Student: The site on the REM-1 domain of zebrafish serine/threonine-protein kinase N2 mixes oily side chains with charged and polar ones, across helices and loops. How can a nanobody cover the former without stranding the latter away from water? Here are the sequences, numbered sequentially rather than by an antibody scheme.

Target: NLDFSDTMVQKNLDEIKDQIKREIRKELKIKEGAENLRKVTTDKKSLAYVDNMLKKSNKKVEELHQELQELNAHIVV

Starting nanobody: QVQLQESGGGLVQPGGSLRLSCAASGFTFSDYMMNWVRQAPGEGREWVSSISSSGSDRYYADSVKGRFTIARDNVKNTLYLLMDSLKSDDTAVYYCARISVERGGRIRLTTSWGQGTQVTVSS

Folding the sequences together gives this model.
Amino acid sequence: NLDFSDTMVQKNLDEIKDQIKREIRKELKIKEGAENLRKVTTDKKSLAYVDNMLKKSNKKVEELHQELQELNAHIVV
Amino acid sequence: QVQLQESGGGLVQPGGSLRLSCAASGFTFSDYMMNWVRQAPGEGREWVSSISSSGSDRYYADSVKGRFTIARDNVKNTLYLLMDSLKSDDTAVYYCARISVERGGRIRLTTSWGQGTQVTVSS
């Protein structure tokens, strides 16, 4: 139930957007680490593990950007 | 369950000071921006102040800037509003509020309120 000023709602949305942006930066650092590991990985099983890490990280970044996009559109239920 | 309990209100003369507190439980207090809102008799609710989850950013309505200070203690799970130079226009019930955003899928906002604490400024 939202029955107070638009200012309070906007300030709280901005805070949540900043939290999501921080999560994206964290995940991008994880992705960078996995990319660096891939460069030095020669074992077939280890390479498959690293490729799966990259796939999961890419999906998470995409999901976080989607959440941020919804907040920027001010979609409220 | 989210619980917010305000205290510290009372009757004070113009120019006086009060310190409001809001005890929070049922959620991870340090993860949320917290807000003060007030409602004068017969009026709608008016945003007063907000403080970021860490306490590093603080925001004030123009009507209270320079007179009110918002603060939080993330160890004690308590939100504060320090009110100085009180005027009759500050007479209201003061509420603390948390806005929660459900993430994953469609974004949904939920507001939790305290019971309020009465501040009366009268000569």

Tutor: Each mutant probes that problem against the running best. All structures and binding effects here are computed, and experiments would have to confirm them.

Student: The starting nanobody has no reliable pose, so its contacts are unknown. Is M33E+S52V+Y59Q, in CDR1 and CDR2, predicted to retain less affinity?

Tutor: No, it is predicted to retain about the same, and the start stays. Adding an acid, removing a hydroxyl and trading a ring for an amide leave the pose unsettled.

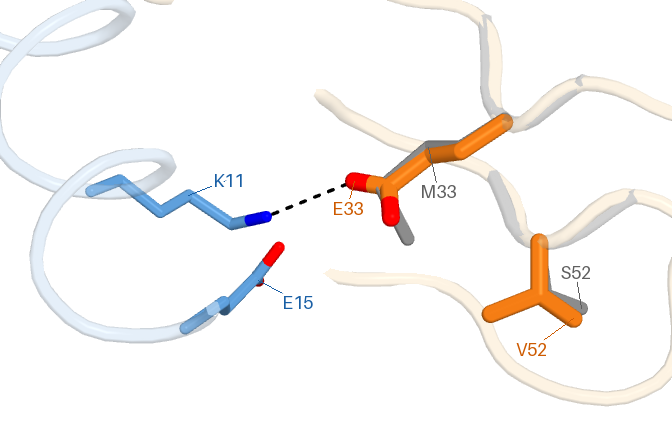
M33E and S52V near target Lys11 and Glu15, with the old binder overlaid on the new pose, old side chains gray, new ones orange and target residues blue. In every panel, a dashed line is a polar contact in that particular model; only those that persist from model to model count as bonds in the text.

Student: V101F puts an aromatic ring in CDR3. Is it correct to say that it outperforms the running best?

Tutor: Incorrect; predicted binding is on par. The larger side chain finds no dependable partner.

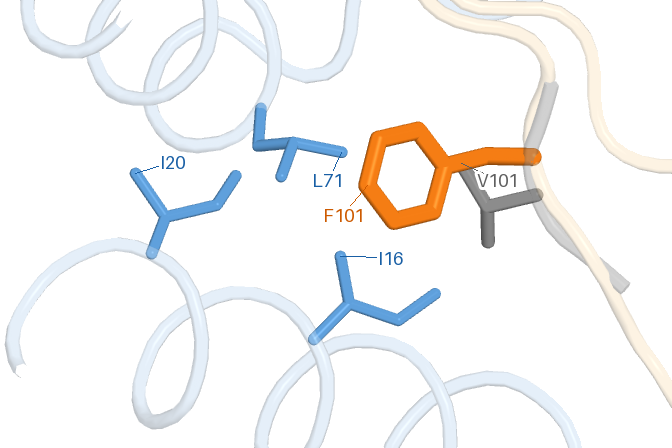
V101F with target Ile16, Ile20 and Leu71.

Student: N35D+G105N makes a CDR1 amide acidic and replaces a flexible CDR3 glycine. Tell me whether it gains or loses affinity.

Tutor: Neither; computed affinity is essentially unchanged, and the binder's placement remains uncertain.

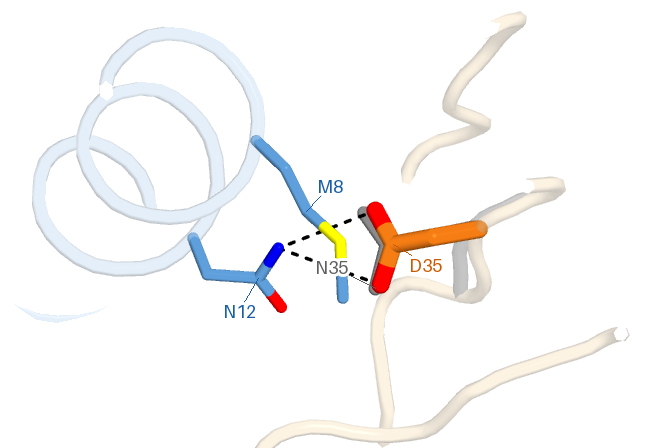
N35D with target Met8 and Asn12.

Student: How does binding shift, if at all, with I107L, which moves a side-chain branch in CDR3?

Tutor: It doesn't shift appreciably in the prediction, so Ile107 stays. Neither isomer can be assigned contacts here.

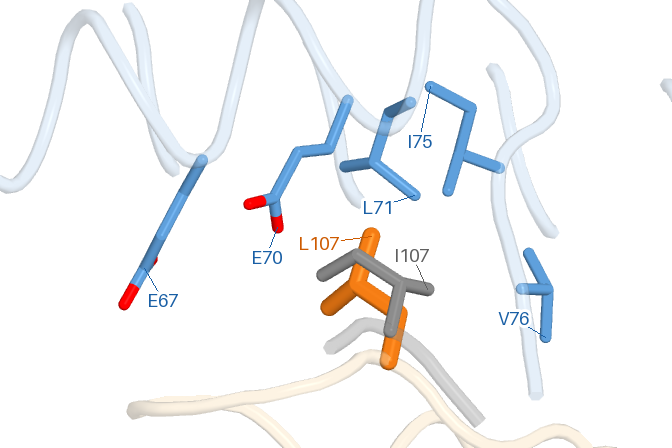
I107L with target Glu67, Glu70, Leu71, Ile75 and Val76.

Student: I99N+G104R+I107M gives CDR3 an amide, a positive charge and an unbranched hydrophobe. Should it go into affinity maturation?

Tutor: No; it seems to undermine predicted binding. With three changes and no trustworthy pose, the cause is open.

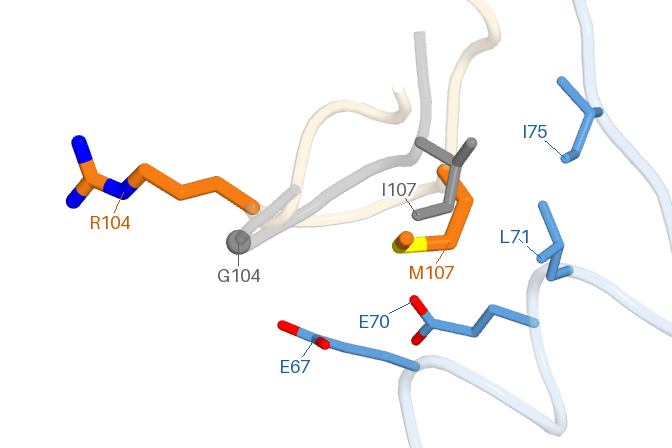
I107M and G104R with target Glu67, Glu70, Leu71 and Ile75.

Student: I107K+T111V adds a charge and removes a hydroxyl in CDR3. Give me a call: keep, cut, or indifferent?

Tutor: Cut; modelled binding probably worsens. The pose is too uncertain to say why.

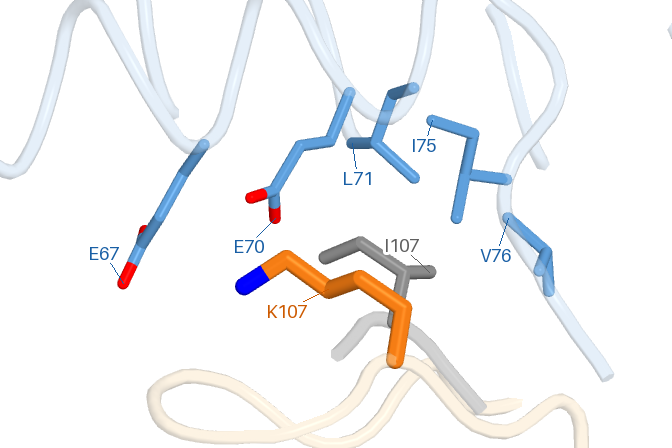
I107K with target Glu67, Glu70, Leu71, Ile75 and Val76.

Student: E102D shortens a CDR3 acid by one carbon. Does it retain less affinity than the running best?

Tutor: No, it is expected to retain about the same. The charge is preserved, and there is still no clear binding arrangement.

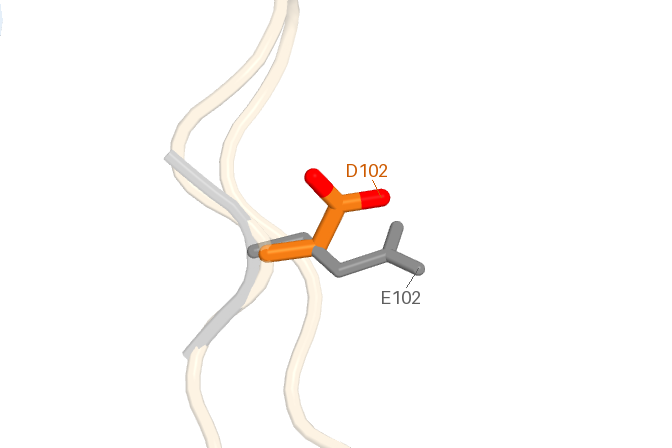
E102D, with no target residue near enough to draw.

Student: S100A removes a CDR3 hydroxyl with no known partner. Is it correct to say that it outperforms the starting design?

Tutor: Correct; it is predicted to do slightly better and becomes the running best. Contacts can now be read, though Ala100 itself makes no lasting one. It may act indirectly, through the loop's shape.

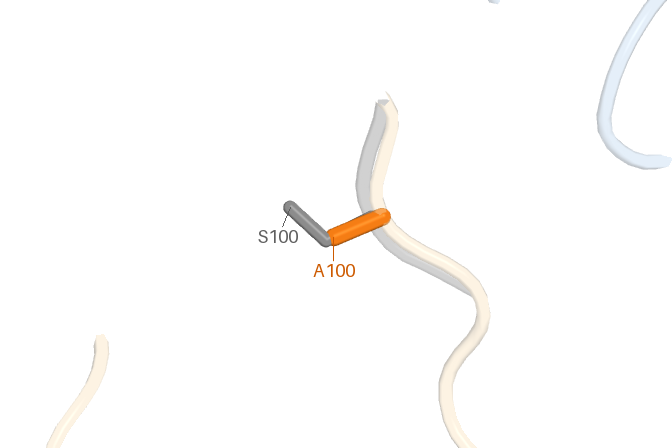
S100A, with no target residue near enough to draw.

Student: On that background, binder Ile99 rests against target Met8, Val9 and Asn12, while binder Thr111 only grazes target Leu2. Tell me whether I99V+T111I, both in CDR3, gains or loses affinity.

Tutor: It gains slightly in predicted affinity, and both changes carry forward. Val99 keeps target Met8 and Asn12 but gives up Val9, while Ile111 settles against target Leu2 and Met8. Elsewhere, binder Leu109 picks up target Leu13, and binder Val37 leaves Met8.

Replacing a small polar threonine with isoleucine plausibly covers those oily target side chains better, though this mutant cannot separate the two changes.

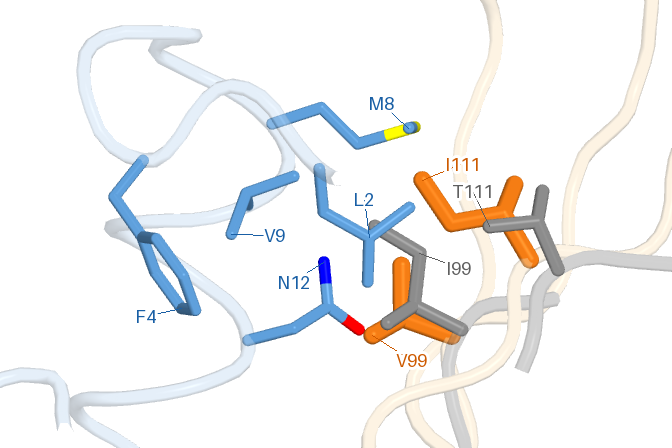
I99V and T111I with target Leu2, Phe4, Met8, Val9 and Asn12.

Student: Binder Ile107 now lies against target Glu67, Leu71 and Val76, with a backbone hydrogen bond to Val77. How does binding shift, if at all, with I107L in this setting?

Tutor: Predicted binding shifts upward, making this the running best. Leu107 meets target Glu67, Glu70 and Leu71, without the Val76 contact or the Val77 bond. Binder Val99 also loses target Met8, and binder Arg103 loses a salt bridge to target Glu23.

Those contacts alone don't explain the gain. Leucine branches farther from the backbone, which may fit better against target Leu71 and the glutamates' hydrocarbon stems. The same change is neutral in the starting design, so any such advantage seems to depend on the surrounding loop.

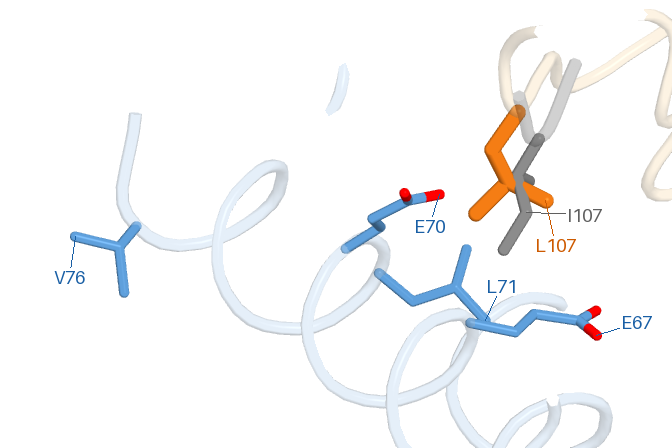
I107L with target Glu67, Glu70, Leu71 and Val76.

Student: In the binder, CDR1 Asp31 has a backbone hydrogen bond to target Gln19, CDR2 Arg58 has no consistent partner, and CDR3 Val101 touches target Ile16. Should D31N+R58T+V101L go into affinity maturation?

Tutor: Yes; it seems to boost computed binding, and all three join the running best. Asn31 keeps the Gln19 bond, Thr58 also lacks a consistent partner, and Leu101 reaches both Ile16 and Leu71 of the target. Binder Leu109 trades target Leu13 for Val76 and forms a backbone hydrogen bond with Val77.

The longer leucine may help by bridging hydrophobic residues from two helical stretches, but the credit belongs to the set.

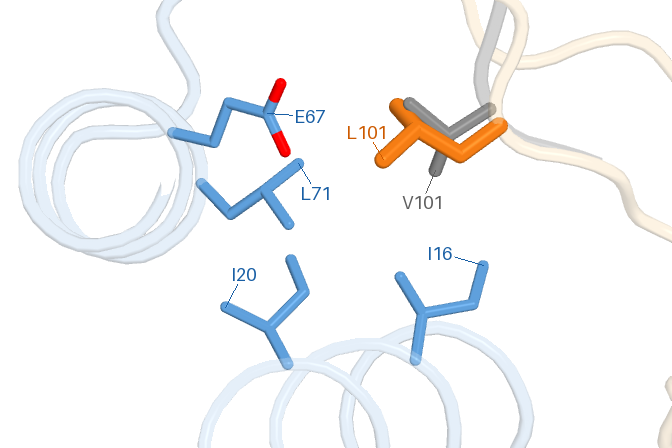
V101L with target Ile16, Ile20, Glu67 and Leu71.

Student: In this design, binder Leu107 contacts target Glu67, Glu70, Leu71 and Val76 and bonds to the Val77 backbone. Give me a call on L107P: keep, cut, or indifferent?

Tutor: Cut; predicted binding worsens. Pro107 keeps only Glu70 and the Val77 bond, while binder Leu109 loses target Leu2 and its own bond to Val77. Binder Val37, Arg45 and Trp47 all gain contact with target Phe4, evidently without compensating. Proline's compact ring probably covers too little surface and may constrain the neighboring backbone.

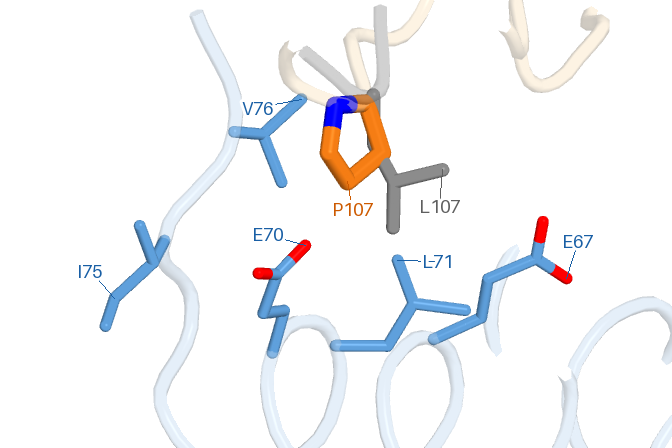
L107P with target Glu67, Glu70, Leu71, Ile75 and Val76.

Student: Binder Val99 currently touches only target Asn12. Does V99I retain less affinity than the running best?

Tutor: No, modelled affinity is about the same, so Val99 stays. Ile99 adds target Met8 and Val9. Binder Met33 gains a backbone hydrogen bond to target Glu15, and binder Val37 and Leu109 reach target Met8 and Phe4, respectively. However, binder Leu107 loses target Leu71, and both Leu107 and Leu109 lose their backbone bonds to target Val77.

The gains and losses may cancel. This hints that T111I matters more in the earlier pair, although the background differs.

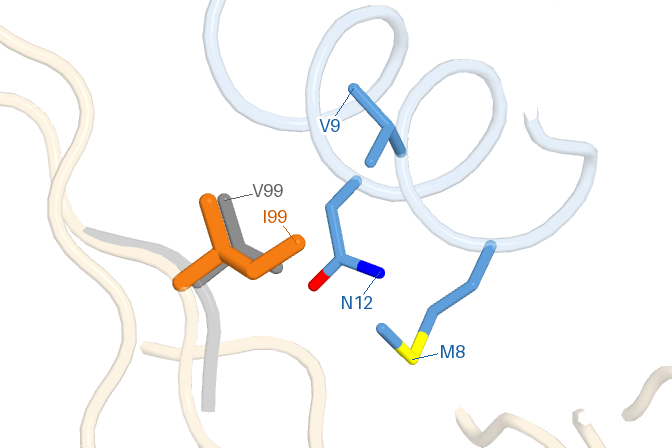
V99I with target Met8, Val9 and Asn12.

Student: Binder Leu107 still has target Glu67, Glu70, Leu71, Val76 and the Val77 bond. Is it correct to say that L107I outperforms the running best?

Tutor: Incorrect; it is predicted to underperform. Ile107 keeps all those partners, but other contacts move. Binder Leu101 loses target Leu71, binder Leu109 swaps target Val76 for Phe4, and binder Trp47 loses target Lys11, while binder Arg106 gains target Val77.

Branching next to the backbone may disturb how the rest of the loop sits. With a defined pose, the predictions favor leucine in both directions of the swap.

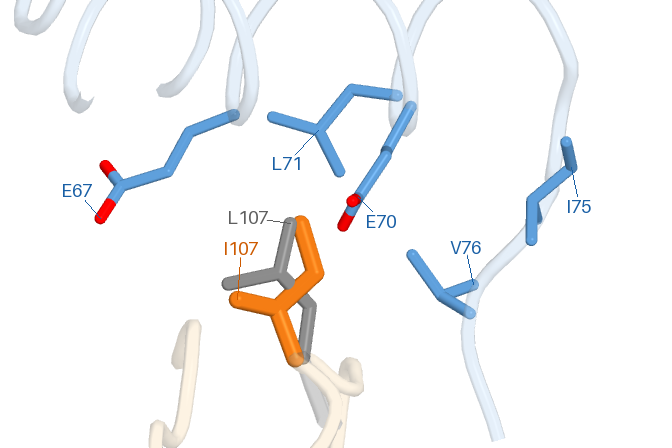
L107I with target Glu67, Glu70, Leu71, Ile75 and Val76.

Student: Which design is best overall?

Tutor: The one carrying D31N+R58T+I99V+S100A+V101L+I107L+T111I. It is predicted to bind far better than the start, with moderate confidence in its modelled interface.

Final nanobody: QVQLQESGGGLVQPGGSLRLSCAASGFTFSNYMMNWVRQAPGEGREWVSSISSSGSDTYYADSVKGRFTIARDNVKNTLYLLMDSLKSDDTAVYYCARVALERGGRLRLTISWGQGTQVTVSS

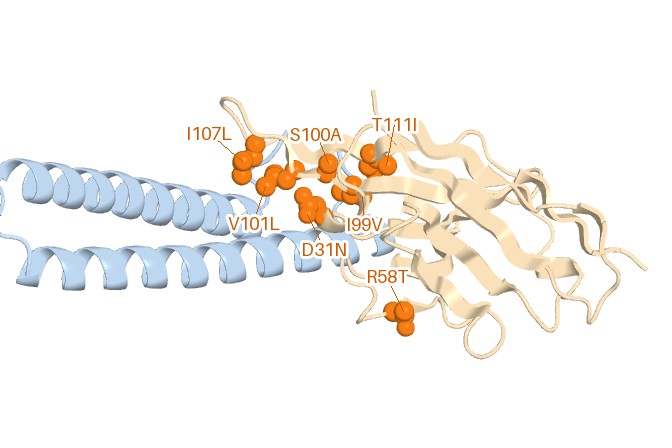
The whole final complex, with the target pale blue, the binder pale orange and side chains that differ from the start as orange spheres.

Student: So what does this target want from a binder?

Tutor: The predictions favor a CDR3 with well-fitted aliphatic side chains. That means leucine at 101 across target Ile16 and Leu71, leucine at 107 against target Glu67, Glu70, Leu71 and Val76, and isoleucine at 111 over target Leu2 and Met8. Binder Leu109 covers target Leu2 and Val76 and, with Leu107, pairs with the target's Val77 backbone. Alanine is slightly preferred to serine at binder position 100, and 99 accepts valine or isoleucine.

Around these, binder Trp47 and Trp113 cover target Met8, and binder Met33 and Tyr59 lie against target Lys11. Polar groups find partners too: binder Asn31, Asn35 and Ser53 hydrogen-bond to target Gln19, Asn12 and Glu15, respectively, and binder Arg103 forms a salt bridge with target Glu67. No mutant isolates these surrounding contacts.

The predictions disfavor proline or isoleucine at 107 in this loop. Lysine and methionine there appear only in combinations that fare worse, less certainly so for lysine. They also caution against chasing new contacts at the expense of those with target Leu71 and the Val77 backbone.